Mutational analysis of a minibinder designed against a PEP-CTERM sorting domain-containing protein

Target, from an Armatimonadota bacterium: MKFNRLAVVGATLFCLAGTSFAQFYGGDFDDRNGFAVDFDAYTYDDFDVTGAGLLVSDIYANCLTNATIGVMNWEIRSGISEGSGGILEASGSGAITQTATGRSGFGFDEYELRISGLATALAPGTYFVGVNVGDLLGARAFVSTTSGANSIGSPIGNGNTFLNSAFFGFTYTNWENLVGPGPWDVSYGVDGEAVPEPATLVALGIGLAALAARRRRS

Starting binder, 70 residues: MKLKITKKEAREKALELHRRLVVHPFRQEGDSLVSEDEDEEDYRALAKSLDKALRKLGFEDFEVSVVEED

Backbone model:
Amino acid sequence: MKFNRLAVVGATLFCLAGTSFAQFYGGDFDDRNGFAVDFDAYTYDDFDVTGAGLLVSDIYANCLTNATIGVMNWEIRSGISEGSGGILEASGSGAITQTATGRSGFGFDEYELRISGLATALAPGTYFVGVNVGDLLGARAFVSTTSGANSIGSPIGNGNTFLNSAFFGFTYTNWENLVGPGPWDVSYGVDGEAVPEPATLVALGIGLAALAARRRRS
Amino acid sequence: MKLKITKKEAREKALELHRRLVVHPFRQEGDSLVSEDEDEEDYRALAKSLDKALRKLGFEDFEVSVVEED
């Protein structure tokens, strides 16, 4: 039985196409509350990047709101603690797609507010994502609280959620210190592509060496 | 159950915080804050958190307490 050189090249290219989508999702609205993300307020919650890293393509927030929202500001930070924003790793602002989730609470409908088309690379570690939708001129927006239903990734339900807002008078303040004991988490998502692990790169190198060895024999 | 806050300026700030920071605020009933969905344990935890938040904002010489409704 003879193997075709195209079959070896095809197998090598298949290994290169083996990158996968990766997600973090904090979970669905749990009907407990919603936390301000309008005015200048950012609400942050943590997420882990595992493996060899993540190329972020999308950030989204499930928000209770009575507004049509056109633009969302976002931040990714590391090392937030009480009174400290840690390190700003990435930030941006852009047009969103606003899609009803079918959930509601406290007189508001819930909407997914999604920014797409990002190209933000994160090394492995723990980060915080935060969003802000600005002053809505009498309308309001609150990111939904969650208990982790339908969540993806980690950490889930750990209560590591912070407010930063000069307008409200708080600097990186844990939401438990504002609204009482939690755990409080919020309905954020981060989507992207997993960075290939070093073992994947070694397998590619072996495949290329095998291809090169077959060329010498032909 | 309801929350009482003894200092007017601190009470007004607590009401502002609840109206603006969260979608499910306490409502004002006279000089008190009330939530019909909370039990006594939740009120005591919230009182403790409000005390901490108001002190972070520089208020002093006030007390937050939980009292029974009539």

The site on the target was largely aromatic. Phe106, Phe108 and Phe142 lay beside a stretch running from Arg32 to Ala36, while Phe168, Phe170 and Trp175 formed a second hydrophobic patch, adjoined by a short helix and a loop leading to Pro181. The starting binder met this surface with its first helix (Leu17, Arg20, Leu21), the following loop (Val22 to His24) and a face of its second helix (Ala45 to Leu57). All structures and binding effects were computed rather than measured. Each mutant was compared with the baseline, the best design up to that point, and mutated positions always refer to the binder.

The predicted effect of Val23 to Ala, Asp37 to Leu and Ala53 to Ser was favorable, and this mutant became the baseline. Ala23 kept the backbone hydrogen bonds to target Asn33 and Gly34 and still touched Phe106, Phe108 and Phe142. Leu37 rested against target Pro181, where the aspartate had made no lasting contact, and Ser53 traded contact with target Phe170 for a hydrogen bond to the Asn177 backbone. Either new interaction could have helped, but the mutations were not separated.

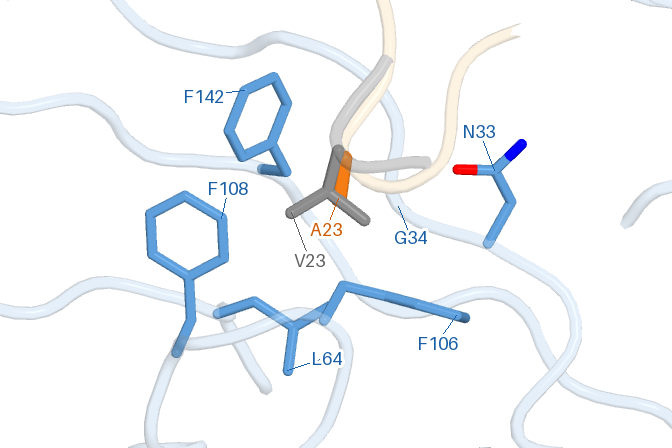
Val23 to Ala beside target Asn33, Gly34, Phe106, Phe108 and Phe142, with the old side chain in gray, the new one in orange and target residues in blue. Here and below, any dashes link polar atoms that lie close in one sampled model; the text goes by what most predictions agree on, which may be fewer bonds.

For the mutant combining Ala23 to Trp, Asp42 to Tyr and Ser49 to Gln, predicted affinity fell sharply, and the baseline was retained. No reliable bound structure emerged. Ala23 had faced the target's phenylalanine cluster, Asp42 had lain against Pro181, and Ser49 had hydrogen-bonded to the Glu176 backbone. All three replacements were larger, so crowding was a plausible cause.

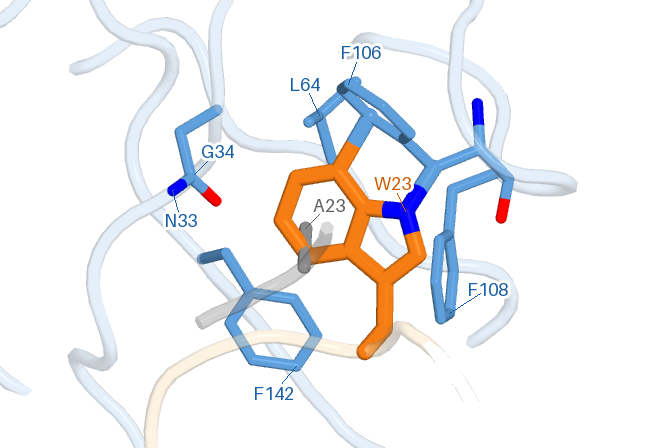
Ala23 to Trp, shown with target Asn33, Gly34, Leu64, Phe106, Phe108 and Phe142.

Another mutant carried Arg19 to Tyr, Leu21 to Phe and Leu46 to Arg. It was predicted to hurt binding severely and was discarded, again without a dependable model of the complex. Arg19 had only grazed the target, but Leu21 had nestled against target Phe168 and Trp175, and Leu46 against Val179 and Gly180. A rigid ring at the first of these hydrophobic contacts or a charge at the second could each have been disruptive.

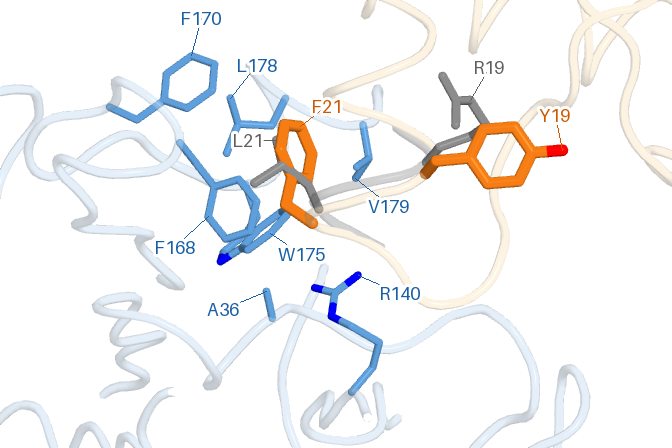
Leu21 to Phe and Arg19 to Tyr, shown with target Ala36, Arg140, Phe168, Phe170 and Trp175.

The modeled complex suggested that Phe26 to Pro with Leu46 to Phe tightened binding, and both were carried forward. Position 26 stayed clear of the target before and after, although proline may have stiffened the binder's loop. Phe46 met target Val179 and Gly180 just as the leucine had. A flat ring can cover the exposed backbone of a glycine well, but the unchanged partners left the source of the gain uncertain.

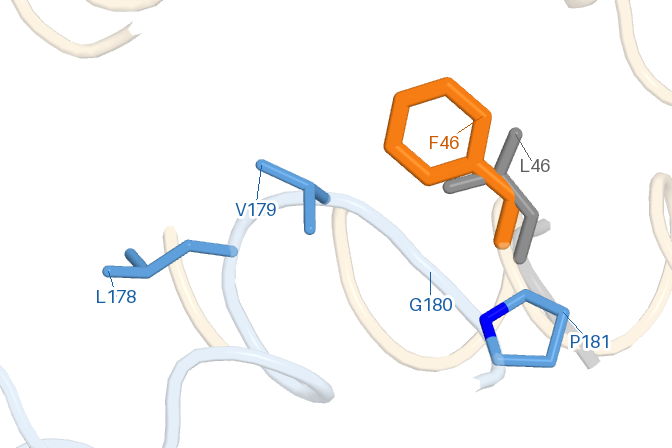
Leu46 to Phe beside target Leu178, Val179, Gly180 and Pro181.

When the binder carried Leu57 to Phe alone, its predicted affinity rose, and the mutation joined the baseline. Both side chains contacted target Phe170, so the benefit in this background may have come from pairing two aromatic rings. It came despite the loss of a salt bridge between binder Lys56 and target Glu82, which was evidently dispensable.

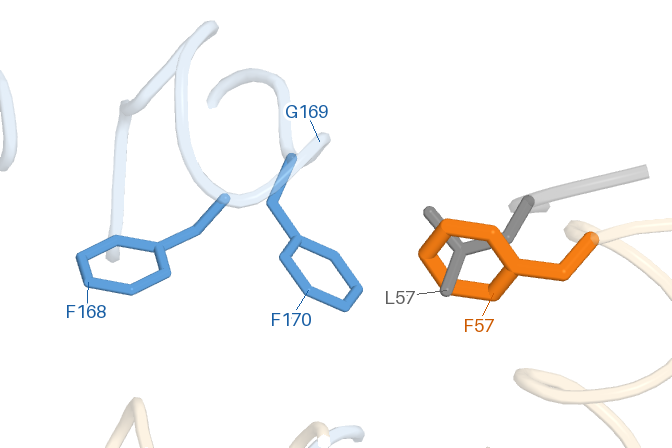
Leu57 to Phe beside target Phe168, Gly169 and Phe170.

The computed effect of Arg20 to Met was unfavorable, and arginine was kept. Methionine preserved the backbone hydrogen bond to target Arg140 and the contacts with Phe167 and Phe168, and even reached target Phe39. Elsewhere, binder Ser49 gained a hydrogen bond to the target Asn177 backbone, while binder Leu17 lost its contact with Phe170. That loss may have mattered, but the local contacts did not explain the decline.

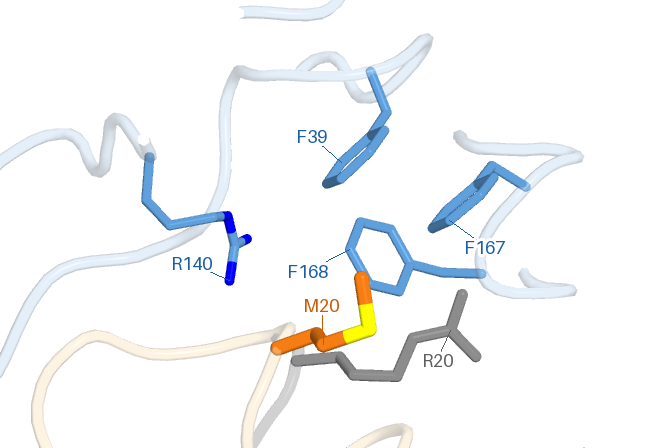
Arg20 to Met among target Phe39, Arg140, Phe167 and Phe168.

For Val22 to Ala with Lys52 to Arg, predicted affinity fell, and neither was adopted. Val22 had lain against target Asn33, Phe35 and Trp175, whereas alanine only skimmed the surface. Arg52 brushed target Asn177, where lysine had made no stable contact, and binder His18 gained a contact with Val179. Losing the branched side chain at position 22 seemed the likelier cause, though it was not tested alone.

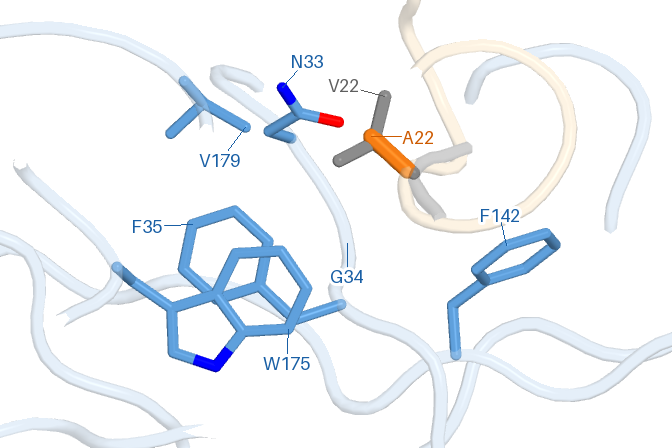
Val22 to Ala, shown with target Asn33, Gly34, Phe35, Phe142, Trp175 and Val179.

A further mutant paired His18 to Gln with His24 to Asn. It was predicted to help binding and replaced the baseline. Gln18 maintained the histidine's hydrogen bond to the target Leu178 backbone. Asn24 retained the interactions with target Asn33 and Phe106 and added a hydrogen bond to the backbone of Arg32. Amides are well suited to satisfying exposed peptide groups, and the added bond offered a reasonable explanation, although Gln18 may also have contributed.

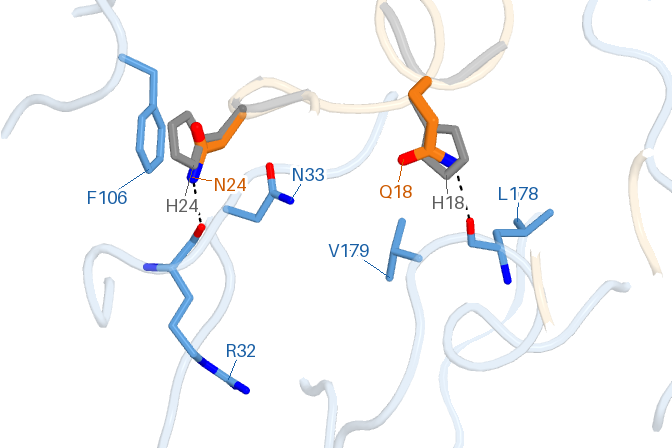
His24 to Asn and His18 to Gln, shown with target Arg32, Asn33, Phe106, Leu178 and Val179.

Modeling suggested that Leu21 to Lys, Ala45 to Glu and Lys52 to Gly together loosened binding greatly, so the baseline stood. Lys21 kept the backbone hydrogen bond to target Ala36 but placed a charged side chain among Phe168, Phe170, Trp175 and Leu178, where shedding water would be costly. Glu45 touched target Pro181 as alanine had, while Gly52 gave up a marginal contact with Asn177 and may have weakened the helix. Binder Leu17, Val22 and Phe57 also lost contacts with target Phe170, Asn33 and Gly169, respectively, suggesting a wider disturbance.

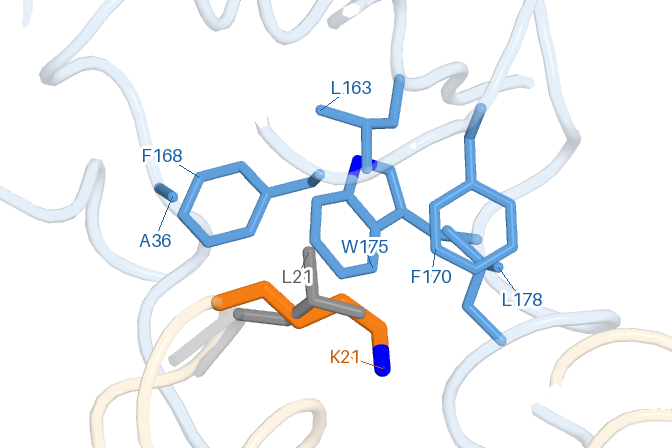
Leu21 to Lys among target Ala36, Leu163, Phe168, Phe170, Trp175 and Leu178.

With Arg20 to Ala, Val22 to Thr and Lys56 to Ile in the binder, predicted affinity held about steady, and the baseline was unchanged. Ala20 lost target Phe167 but kept Phe168 and the backbone hydrogen bond to Arg140. Thr22 touched the target more lightly than valine had, and Ile56 took over the lysine's contact with target Phe170. Binder Leu21 gained target Leu163, and Ser49 gained Leu178 and a hydrogen bond to the Gly180 backbone, so gains and losses may have canceled.

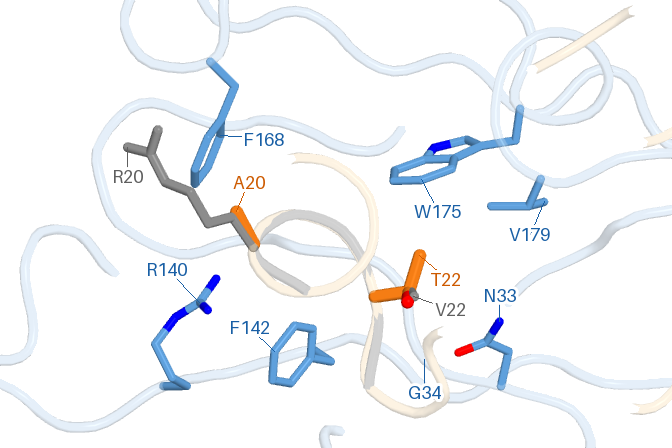
Val22 to Thr and Arg20 to Ala, shown with target Asn33, Gly34, Arg140, Phe142, Phe168 and Trp175.

The predicted effect of changing Leu21, Val22 and Ala23 all to Tyr was strongly unfavorable, and the mutant, which gave no trustworthy bound structure, was dropped. The original residues had sat close against the target, with Leu21 and Ala23 hydrogen-bonded through their backbones to its Asn33 to Ala36 stretch. Three consecutive bulky rings probably prevented so close an approach.

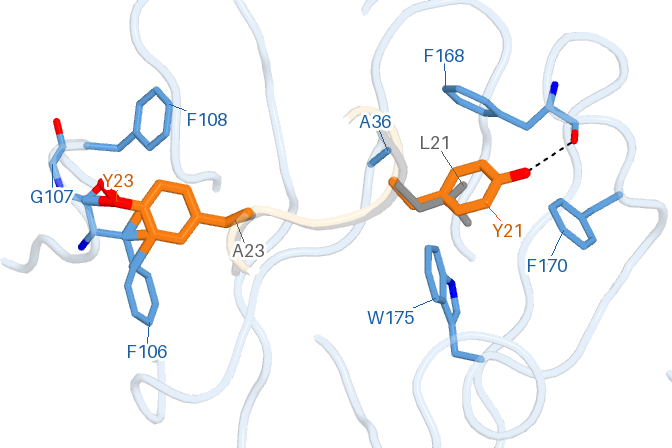
Leu21 to Tyr and Ala23 to Tyr, shown with target Ala36, Phe106, Phe108, Phe168, Phe170 and Trp175.

For the mutant with Arg20 to Ala, Val22 to Thr and Ala23 to Ile, predicted affinity rose, and it became the baseline. Ile23 kept the backbone hydrogen bonds and extended the contacts of alanine to target Asn33, Leu64 and Phe108. Ala20 behaved as before, and Thr22 rested on target Phe35. Binder Leu21 and Leu37 picked up target Leu163 and Pro181, while Ser49 lost its bond to Glu176. The same mutations at 20 and 22 had been neutral alongside Ile56, which pointed to fuller occupation of the pocket by Ile23, although the two mutants also differed at position 56.

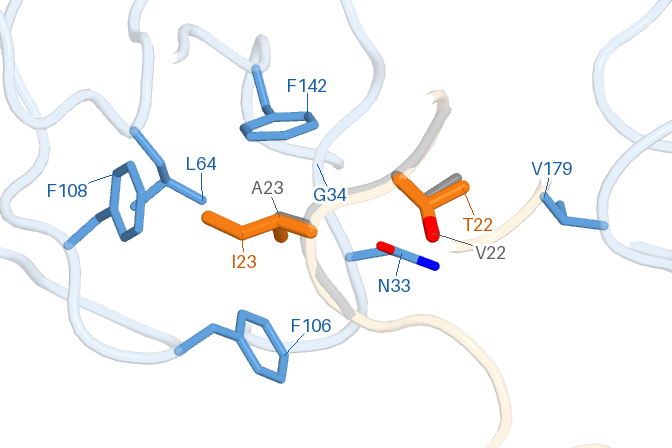
Ala23 to Ile and Val22 to Thr, shown with target Asn33, Gly34, Leu64, Phe106, Phe108 and Phe142.

Arg19 to Gln was examined alone. It made little predicted difference to binding and was not retained. Both side chains only grazed target Arg140, so removing the positive charge at this peripheral position apparently offered nothing.

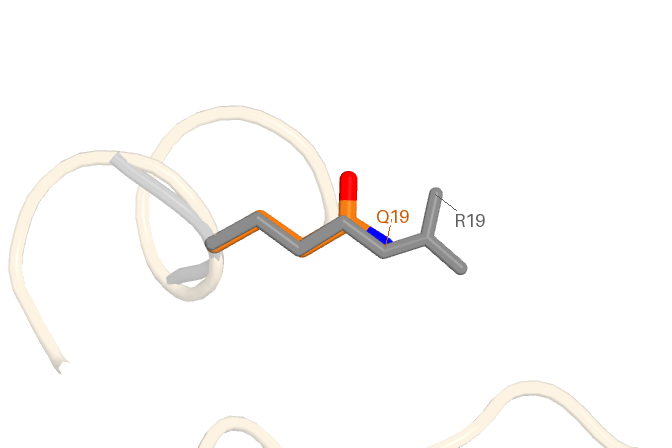
Arg19 to Gln, with no target residue near enough to be drawn.

The model suggested that Leu17 to Val, Ile23 to Ala and Lys48 to Glu loosened binding, and the baseline was kept. Val17 still touched target Phe170, position 48 remained out of contact, and binder Leu21 gained target Leu178. Ala23 held its backbone hydrogen bonds but no longer packed against target Asn33, Leu64 or Phe108. The emptier pocket could have contributed, as could valine's poorer fit to a helix.

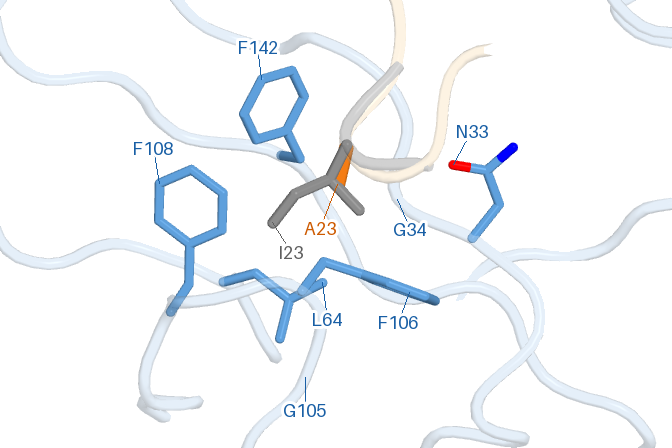
Ile23 to Ala, shown with target Asn33, Gly34, Leu64, Phe106, Phe108 and Phe142.

When the binder carried Glu12 to Asp, Ile23 to Ala and Lys56 to Ile, its expected affinity fell, and this mutant was also set aside. Position 12 lay away from the target, and Ala23 gave up the same contacts as before. Ile56 exchanged the lysine's hydrogen bond to the target Gly169 backbone for contact with Phe170. Binder Ser53 also gained Phe170, while Thr22 lost target Phe35. The added packing apparently did not offset these losses or any cost of aspartate within the helix.

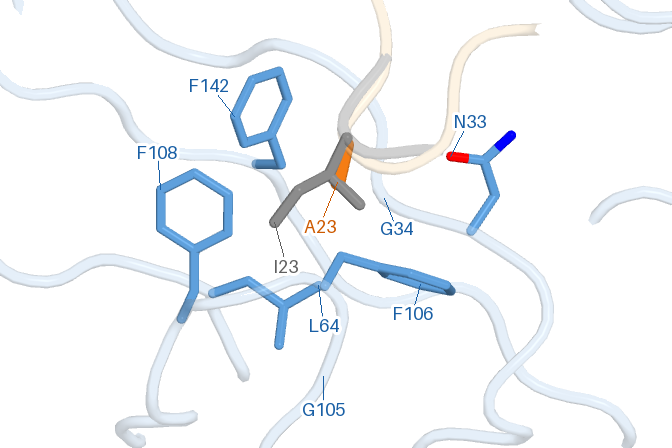
Ile23 to Ala beside target Gly34, Leu64, Gly105, Phe106, Phe108 and Phe142.

The computed effect of Ile23 to Ala, Lys56 to Ile and Phe57 to Leu was favorable, and all three entered the baseline. Positions 22, 23 and 56 changed contacts as in the preceding mutant. Here, however, Leu57 touched target Gly169 as well as Phe170, and binder Ser49 gained hydrogen bonds to the target Glu176 and Gly180 backbones and a contact with Leu178. Since Phe57 had been preferred next to Lys56, the best residue at 57 seemed to depend on its surroundings: Ile56 with Leu57 may have seated the second helix better. This mutant also kept Glu12, so Leu57 could not be credited alone.

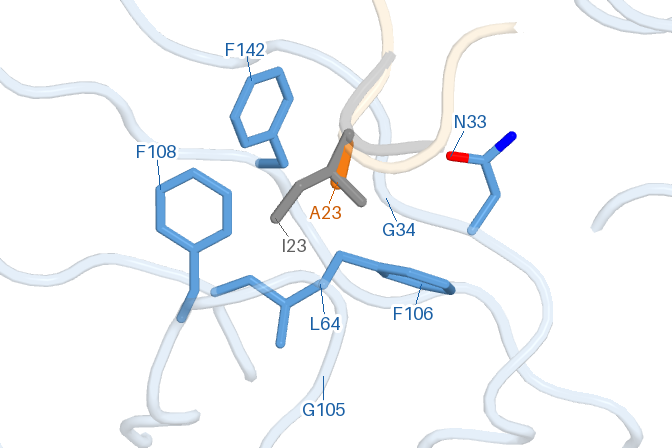
Ile23 to Ala near target Asn33, Gly34, Leu64, Phe106, Phe108 and Phe142.

For Leu17 to Met with Leu57 to Val, predicted affinity stayed about level, and both leucines were retained. Each replacement still contacted target Phe170. The shorter Val57 lost target Gly169, while binder Lys52 gained a hydrogen bond to Asn177. The surface around Phe170 thus appeared to accept several hydrophobic shapes.

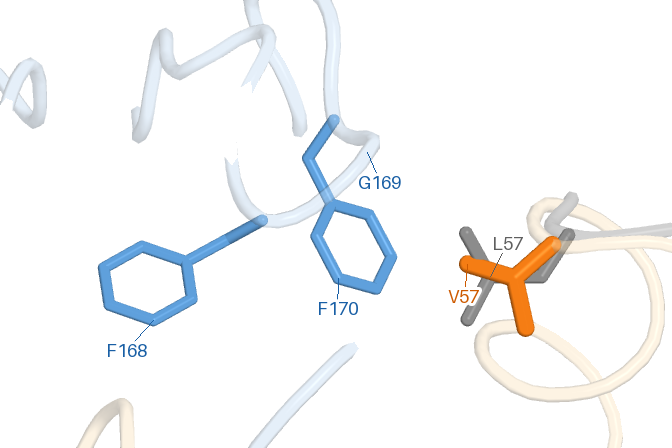
Leu57 to Val beside target Phe168, Gly169 and Phe170.

Another mutant combined Ala20 to Glu with Asp42 to Tyr. It was predicted to hurt binding severely, yielded no credible complex and was rejected. Ala20 had lain against target Phe168, a poor neighbor for a carboxylate even with Arg140 nearby, and Asp42 against target Pro181. Tyr42 had now appeared in two mutants that could not be placed reliably on the target, suggesting too little room for the ring, though it was never tested alone.

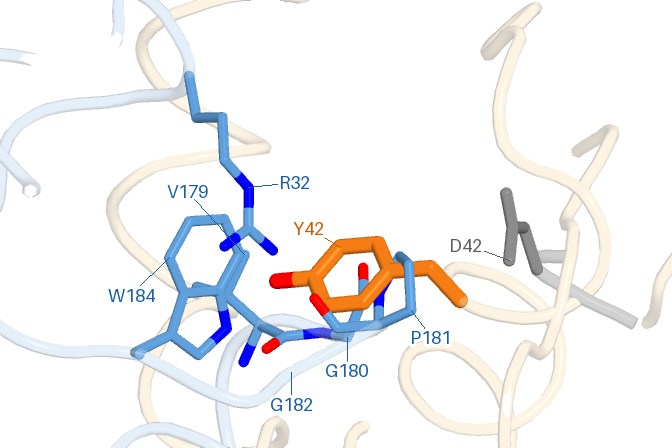
Asp42 to Tyr, with the mutant superimposed on the baseline's pose, near target Arg32, Val179, Gly180, Pro181 and Trp184.

The best design overall was the baseline established by Ile23 to Ala, Lys56 to Ile and Phe57 to Leu. It was predicted to bind far better than the starting design, with a confidently modeled interface, and it differed from the start by Gln18, Ala20, Thr22, Ala23, Asn24, Pro26, Leu37, Phe46, Ser53 and Ile56.

Final binder: MKLKITKKEAREKALELQRALTANPPRQEGDSLVSELEDEEDYRAFAKSLDKSLRILGFEDFEVSVVEED

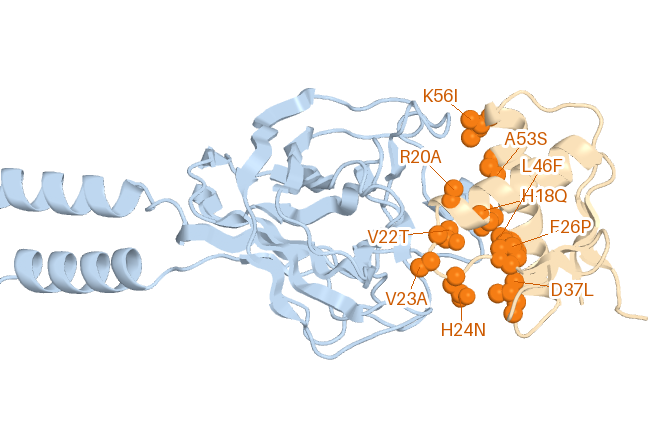
The whole final complex, with the target in pale blue, the binder in pale orange and side chains that differ from the start as orange spheres.

Taken together, the predictions favored a binder that hydrogen-bonded to the target through the backbone of positions 20, 21, 23 and 24 and covered its aromatic patches with modest hydrophobic side chains. Leucine was favored at 21, among target Leu163, Phe168, Phe170 and Trp175. Position 23 accepted alanine or isoleucine against the phenylalanine cluster, depending on the other mutations, and valine or threonine served at 22. Target Phe170 was best covered by Leu17, Ile56 and Leu57, and the Val179 to Pro181 loop by Phe46, Leu37 and Ala45. Neutral polar residues were favored where target backbone was exposed, namely Gln18, Asn24 and Ser49.

The predictions disfavored methionine at 20 and, in mutants with several changes, aromatic rings at 21 to 23 or 42, alanine at 22, and new charges at 20, 21 or 46, all of which faced hydrophobic parts of the target.